Substitutions in a nanobody against bacterial CutA1

The starting design is a 112-residue nanobody (VHH) directed at CutA1, a bacterial divalent ion tolerance protein. Every structure and every conclusion about binding here comes from computational prediction, not measurement.

Target sequence: MTDLDPIFVNIPVPTREEGKQLCHQLLEKDLCGTAKLHDNVHLMWKEENKVQGDDINLMTLKTTRGKLANIHEFILKNHSWGTPCIEVVPILADLC

Starting binder sequence: EVQLVESGGGLVQAGGSLRLSCVASGITSKLDHMAWYRQPPGNERDWVATIHGDGTNYADSVKGRFTVSRDNAKNTLYLQMNSLEPEDTATYYCWDHKNKIWGQGTLVTVSS

The predicted pose of the binder on its target:
Amino acid sequence: MTDLDPIFVNIPVPTREEGKQLCHQLLEKDLCGTAKLHDNVHLMWKEENKVQGDDINLMTLKTTRGKLANIHEFILKNHSWGTPCIEVVPILADLC
Amino acid sequence: EVQLVESGGGLVQAGGSLRLSCVASGITSKLDHMAWYRQPPGNERDWVATIHGDGTNYADSVKGRFTVSRDNAKNTLYLQMNSLEPEDTATYYCWDHKNKIWGQGTLVTVSS
């Protein structure tokens, strides 16, 4: 994977307001090319043999591999959860 | 029904202190995941501080000056604000993550 390879970065947030704040800041710092904020995401997981759920918002950033370390540092400093789960997805082709 | 009511806002000089309260009514369980946000005049709502379980987190701009706490017996969330700066001027809102509700806000004005 090279520094120019396109990636999606998925970051959960507790509120639409925080999501808008973080997306705006990331774009201002040139850490992503676009940011999408997905509202009303129902997150489900299994914990202690029971299915749990929570309603959250999800940020999806379209960016490049070379920016990932700076994105991670920004999120650790500015995200209300401190250390949210950050998921990185490679993009096979970006035809934009 | 669940409601959050903030209070304690007002006019304060730079360098001063203020304590905000957020009283939760209609809640039968303890306050578990609560946060403070603020909306400066003409701007979006920004995250300030969160309390969740045994932990707290703060925005960099308020670390060392603000302290979030709660009193579950009174169903009240607090924000102690010390060393206030004019940039802290905003309407402050509490957020209850479990119930997905906002309070109505309390205005804090910090004069220079």

Numbering runs sequentially along each chain and follows no antibody scheme. The binder lays its framework against a target helix and the loop just before it. Binder Y37 hydrogen-bonds to target T15 and E18, E44 forms a salt bridge with target K20, R45 and W102 lie against target E17, and D46 meets target Q21. Binder W47 spans target E18, N78, H79 and S80.

The CDRs flank this patch. On one side, binder H33 touches target W81 and binder N57 hydrogen-bonds to the backbone of target S80. On the other, CDR3 places W95 against target T15, H97 against target P14 and D54, and K100 against target D54 and D55. Each mutant is made from the best design so far, called the parent, and is compared with it.

1. T50P/W95Y. Binder T50, in CDR2, grazes target S80, and W95 rests on target T15. The predicted affinity of this mutant trails the parent's by a wide margin. No reliable binding mode emerges, so there are no new contacts to read. Proline may disturb the strand by removing a backbone NH, and tyrosine offers less ring surface than tryptophan, but the two effects cannot be separated. The starting design remains the parent.

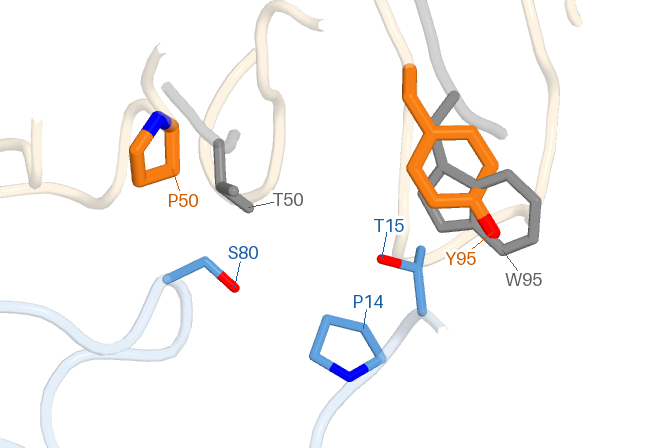
W95Y and T50P near target P14, T15 and S80, with old side chains in gray, new ones in orange and target residues in blue. Here and below, any dashes link polar atoms that lie close in one sampled model; the description keeps to bonds found in a majority of the models.

2. Y58V/A59F. Neither of these CDR2 residues makes lasting contact with the target. The computed effect on binding is strongly favorable. V58 only brushes target K77, whereas F59 settles against target Q21, Q25 and N78. Binder H52 now meets target W81, the backbone of binder D60 hydrogen-bonds to target N78, and binder K63 bonds to the backbone of target K77. Some contacts go, including those of binder Y37 with target E18. The phenyl ring probably covers helix surface that alanine cannot reach, although this mutant does not isolate its share. Both substitutions are carried forward.

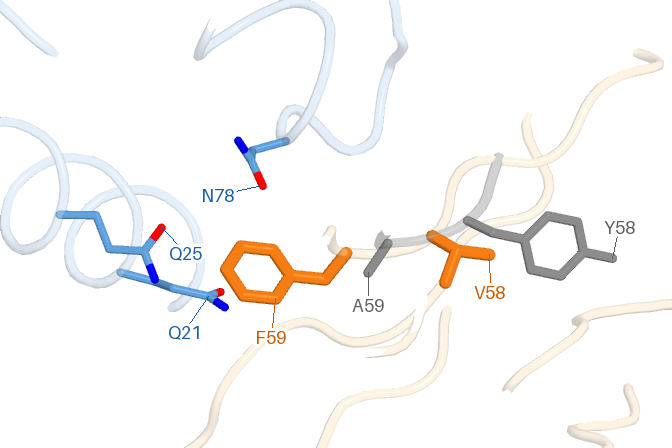
A59F and Y58V, shown with target Q21, Q25 and N78.

3. T50I/F59V/K100I. In the parent, T50 skims target S80, F59 covers target Q21, Q25 and N78, and K100 forms a salt bridge with target D54 while lying along D55. With these substitutions, the binder is expected to bind far less avidly. The complex cannot be modelled with confidence. Added bulk at 50, a missing ring at 59 and a missing charge at 100 could each contribute. None is kept.

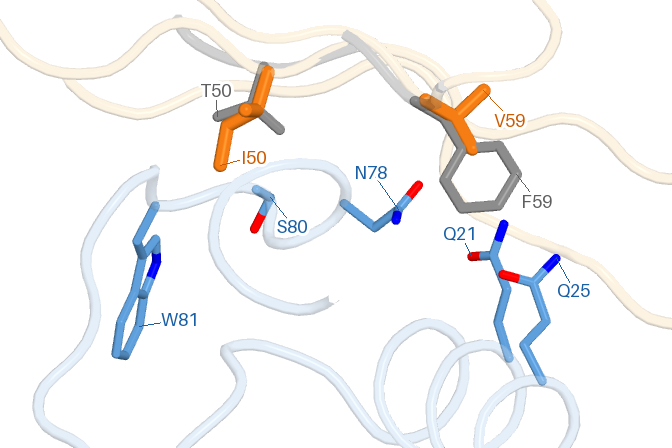
F59V and T50I laid onto the parent's pose, with target Q21, Q25, N78, S80 and W81.

4. F59L/K100R. The substitutions replace the ring against target Q21, Q25 and N78 and the lysine paired with target D54. Bearing them, the binder is predicted to bind much less strongly, and its placement becomes uncertain. Leucine preserves hydrophobicity and arginine preserves charge, so shape or reach may matter at one or both sites. The parent stands.

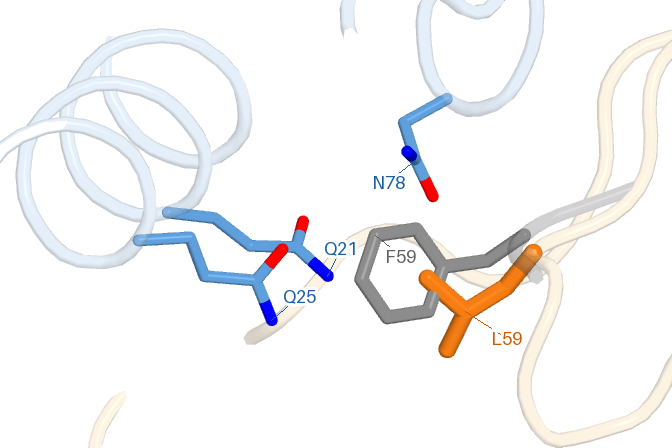
F59L superimposed on the parent's pose, beside target Q21, Q25 and N78.

5. T50S/F59K. T50 has only a glancing contact with target S80, while F59 sits against target Q21, Q25 and N78. Should the binder carry this pair, its computed affinity holds roughly steady. The binder's new S50 fits against target S80 and hydrogen-bonds to its backbone, while K59 makes only light contact with target Q25, K77 and N78. Binder Y37 regains target E18, and binder D60 trades its hydrogen bond to target N78 for one to K77. A better fit at 50 may offset a poorer one at 59, or the long lysine chain may partly stand in for the ring. The parent is retained.

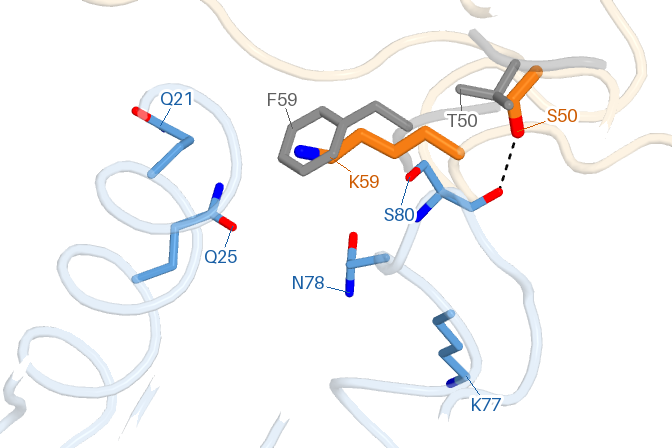
F59K and T50S, with target Q21, Q25, K77, N78 and S80.

6. K100M. Binder K100 pairs with target D54 and lies against D55. This mutant is predicted to bind far more weakly than the parent, and it finds no dependable docking position. Methionine is similarly long and flexible but uncharged, which suggests that the lysine's ammonium group is what matters beside these aspartates. The lysine stays.

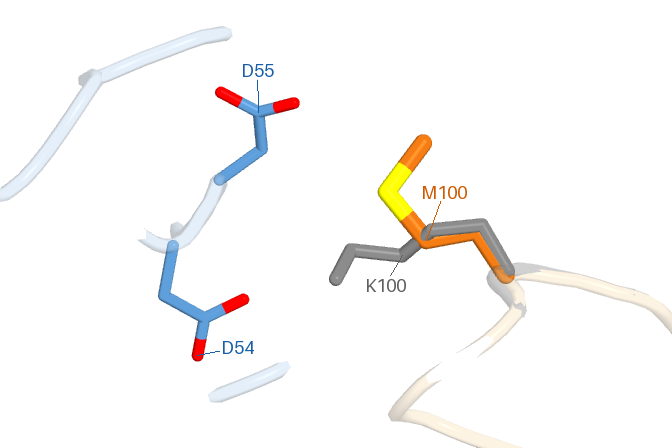
K100M placed on the parent's pose, next to target D54 and D55.

7. F59N. The parent's ring contacts target Q21, Q25 and N78. The modelled affinity with asparagine falls well short of the parent's. N59 scarcely reaches target Q21, K77 and N78, and the hydrogen bonds from binder D60 to target N78 and from binder K63 to target K77 disappear. The site is lined with amides, yet a small amide suits it poorly, probably because it covers too little surface. F59 is retained.

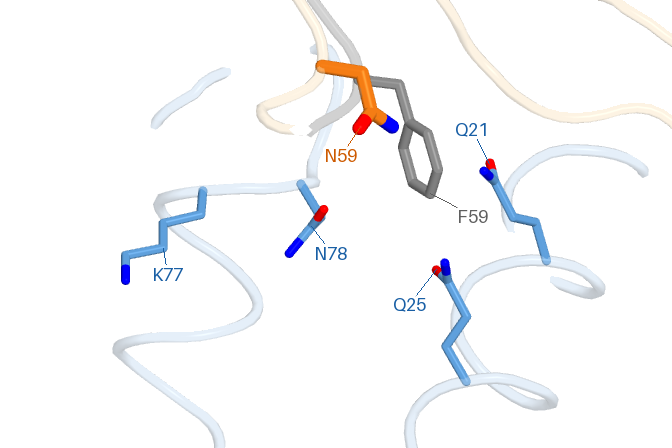
F59N among target Q21, Q25, K77 and N78.

8. K100I. The residue replaced is again the lysine that engages target D54 and D55. The predicted effect on binding is strongly unfavorable, and no trustworthy complex results. Branched, nonpolar isoleucine cannot form the salt bridge, which is the likely cause. This substitution is damaging enough alone that mutant 3 says little about its other two. The parent is unchanged.

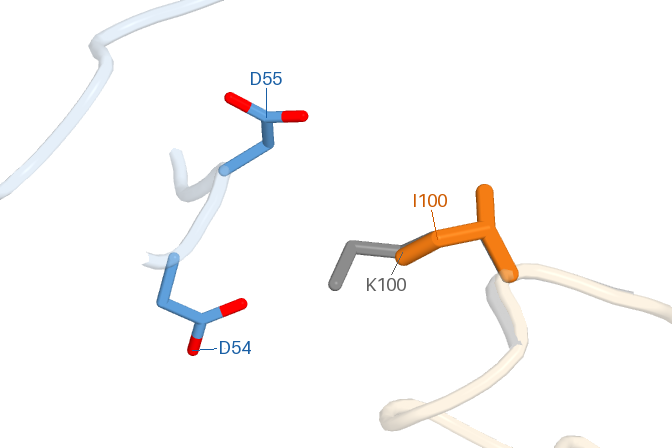
K100I overlaid on the parent's pose, with target D54 and D55.

9. T50Y/K100N. T50 lightly touches target S80, and K100 holds the salt bridge to target D54. With this pair, the prediction is for much less avid binding. Y50 reaches target P14, S80 and W81, and binder W47 gains contacts with target Q21 and N78. However, N100 has no stable partner, and binder H52, H97 and W102 lose their packing against target W81, D54 and E17, respectively. The missing charge could account for the result, though tyrosine may also crowd its neighbors. Neither substitution is kept.

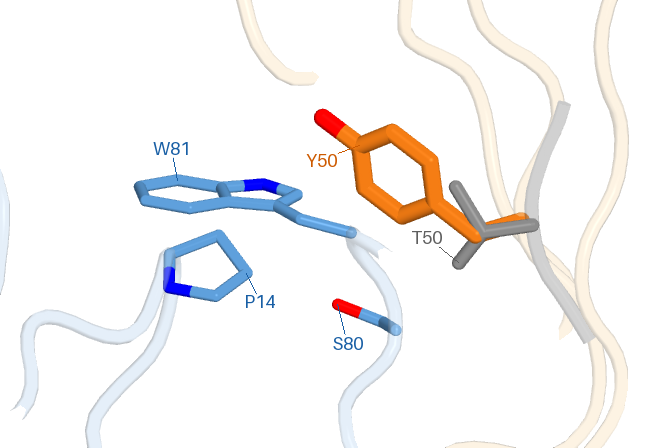
T50Y, shown with target P14, S80 and W81.

10. T50A. The parent's threonine makes only marginal contact with target S80. Bearing alanine here, the binder is computed to bind much more strongly. A50 sits snugly against target S80, while binder W47 gains packing against target Q21 and a hydrogen bond to the backbone of target N78. The bond from binder K63 to target K77 is lost. Removing the branched side chain probably lets the target loop seat more closely, so a smaller residue makes better contact. T50A joins the parent.

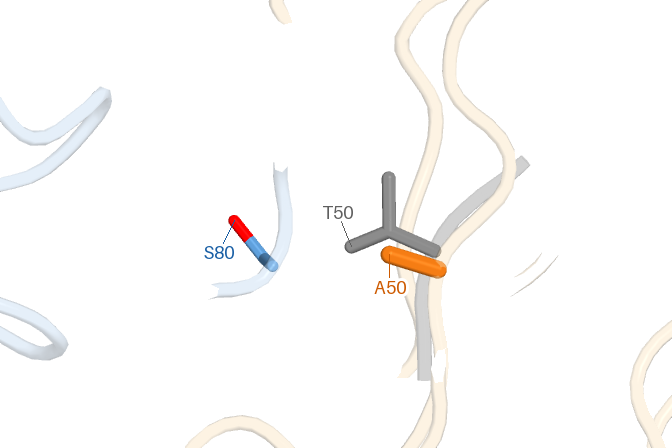
T50A beside target S80.

11. A50T/H52R/F59A. A50 rests against target S80, H52 against target W81, and F59 against target Q21, Q25 and N78. Should the binder carry all three substitutions, its expected affinity falls sharply. R52 still meets target W81, but T50 merely grazes target S80 and A59 is out of contact. Binder W47 loses what it gained with T50A, and binder D60 loses its bond to target N78. Renewed contacts of binder Y37 and R45 with target E18 and E17 do not compensate. The reversions at 50 and 59 are the likeliest causes, and the parent stands.

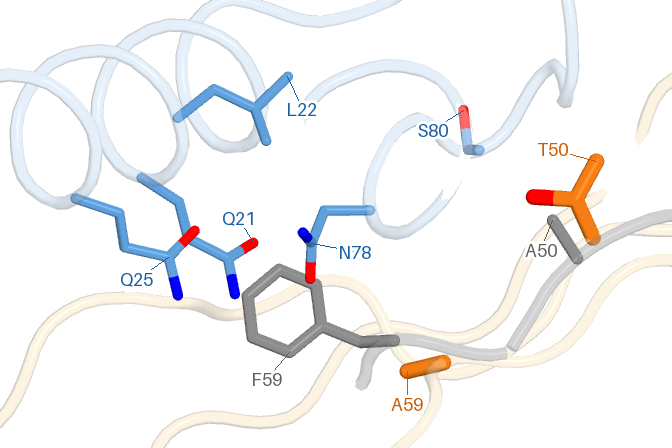
F59A and A50T, with target Q21, L22, Q25, N78 and S80.

12. F59H/W95F. F59 lies across target Q21, Q25 and N78, and W95 touches target T15. In the model, this mutant binds far more weakly than the parent. F95 keeps the contact with target T15. H59 hydrogen-bonds to target Q21 but lacks phenylalanine's broad packing, and binder N57 shifts its backbone partner from target S80 to H79. A polar bond seems a poor trade for surface coverage, although the smaller ring at 95 may share responsibility. Both substitutions are dropped.

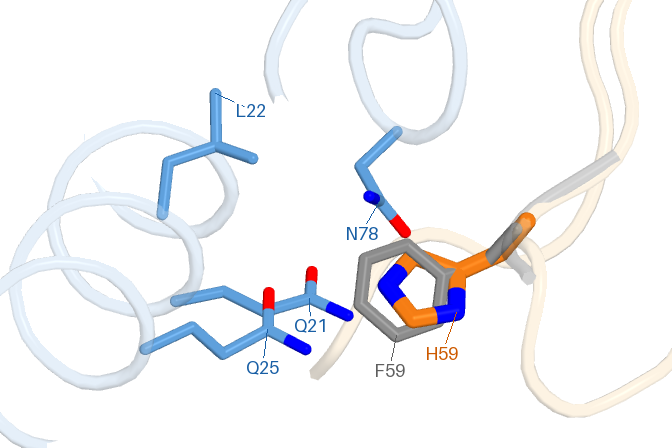
F59H near target Q21, L22, Q25 and N78.

13. A50D. The alanine fits closely against target S80. The predicted affinity conferred by aspartate is far below the parent's, and the binder takes up no well-defined position. A carboxylate here would probably be both cramped and stripped of water, with no positive partner to offset the cost. A50 stays.

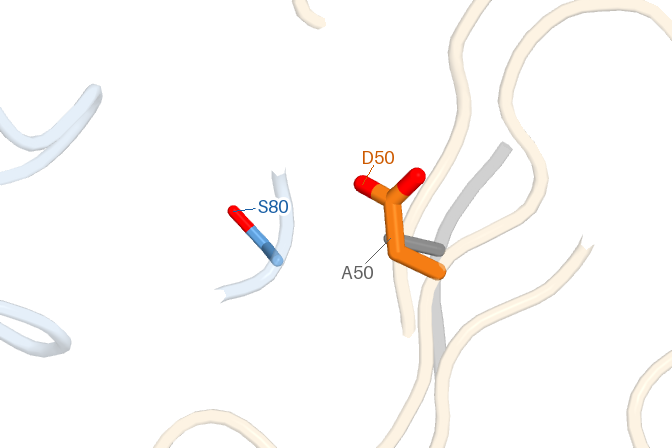
A50D set onto the parent's pose, next to target S80.

14. F59Q. The ring being replaced covers target Q21, Q25 and N78. The modelled effect on binding is highly unfavorable. Q59 approaches the same residues but only skims them. Binder D60 loses its bond to target N78, and binder N57 leaves target S80 for the backbone of H79. Glutamine is longer than asparagine, yet it apparently also fails to replace a flat, nonpolar face. The parent keeps F59.

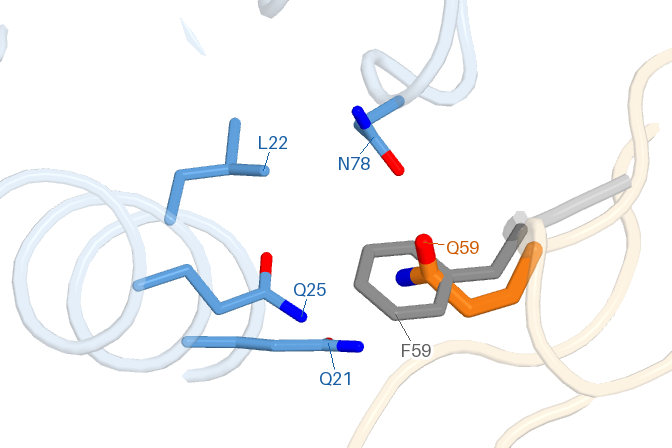
F59Q, with target Q21, L22, Q25 and N78.

15. F59A. This returns the residue facing target Q21, Q25 and N78 to its starting identity, leaving V58 in place. With alanine, the binder is expected to bind much less avidly. A59 makes no lasting contact, binder W47 loses its packing against target Q21 and its bond to N78, and binder N57 again switches to target H79. The ring therefore appears to steady its neighbors as well as making its own contacts, which supports F59 as a major contributor in mutant 2. The reversion is not kept.

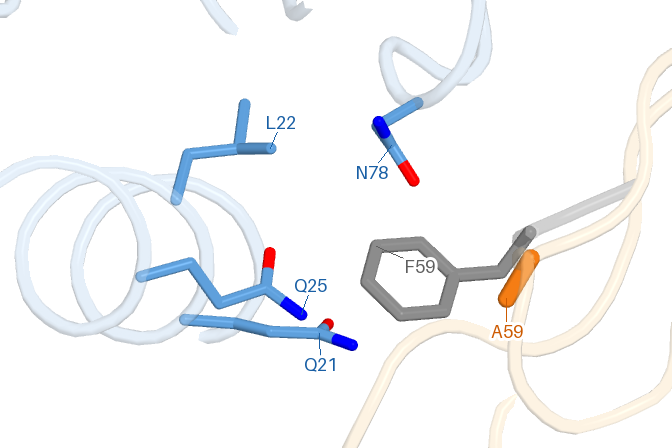
F59A opposite target Q21, L22, Q25 and N78.

16. H52R. Binder H52, in CDR2, leans on target W81. Bearing arginine, the binder is predicted to bind with essentially unchanged strength. R52 contacts the same tryptophan, and the rest of the interface is undisturbed. Imidazole and guanidinium are both planar and can lie against an indole, which may explain the tolerance. This also points to the reversions as the source of the loss in mutant 11. The parent keeps H52.

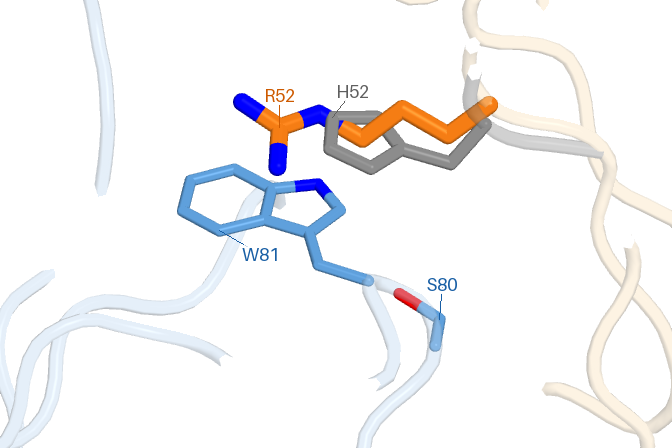
H52R beside target S80 and W81.

17. L31N/G55S/N57H. L31 in CDR1 and G55 in CDR2 make no persistent target contact, while N57 lies against target S80 and hydrogen-bonds to its backbone. Should the binder carry these substitutions, its predicted affinity rises. N31 and S55 remain out of contact. H57 gives up the hydrogen bond but spreads across target S80, W81 and G82, and binder H33 gains packing against target P14, S80 and W81. Wider coverage of this loop is a plausible reason, though indirect effects from positions 31 and 55 cannot be excluded. All three are carried forward.

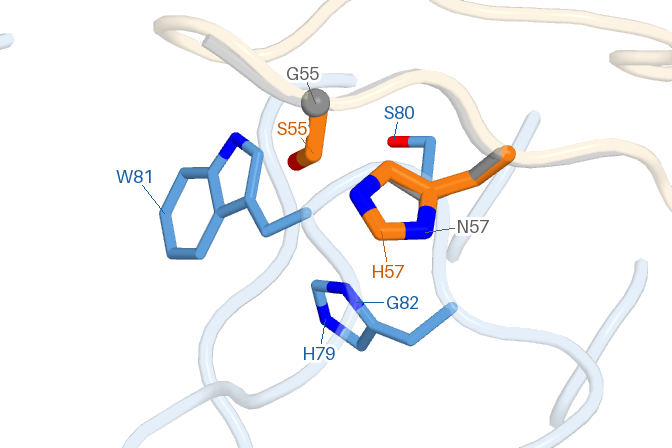
N57H and G55S, with target H79, S80, W81 and G82.

Mutant 17 is the best design overall and differs from the start by L31N/T50A/G55S/N57H/Y58V/A59F. Its interface is modelled with confidence, and its predicted binding is far stronger than that of the starting design.

Final binder sequence: EVQLVESGGGLVQAGGSLRLSCVASGITSKNDHMAWYRQPPGNERDWVAAIHGDSTHVFDSVKGRFTVSRDNAKNTLYLQMNSLEPEDTATYYCWDHKNKIWGQGTLVTVSS

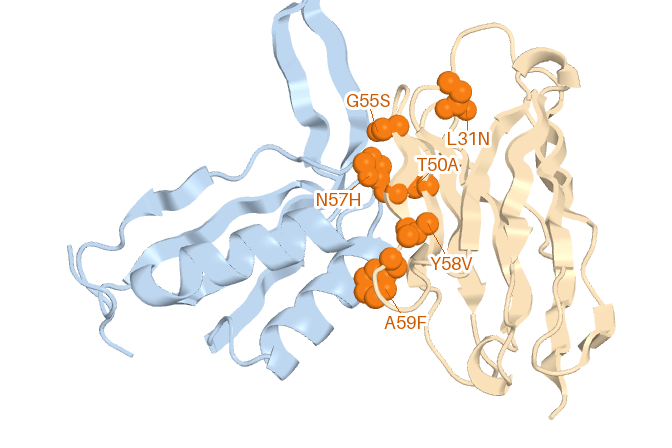
The whole final complex, with the target in pale blue, the binder in pale orange and side chains that differ from the start as orange spheres.

For this target, the predictions favor phenylalanine at binder position 59, covering target Q21, Q25 and N78. Alanine, asparagine and glutamine each cost a great deal there, and lysine breaks even only in the company of T50S. Binder position 50 is best kept small and uncharged against target S80, with alanine preferred to threonine and aspartate to be avoided. Bulky residues and proline at 50 fare badly too, but appear only in combinations. Binder position 100 favors lysine beside target D54 and D55. Nonpolar replacements are strongly disfavored, and arginine, tried only with F59L, is not shown to be a substitute.

Along the target loop from S80 to G82, the predictions favor planar side chains on the binder: histidine at 33, histidine or arginine at 52, and probably histidine at 57. Binder Y37, E44, D46, W47, D60, H97 and W102 complete the modelled interface but are never varied, and W95 is changed only alongside other residues, so the cautious choice is to keep them.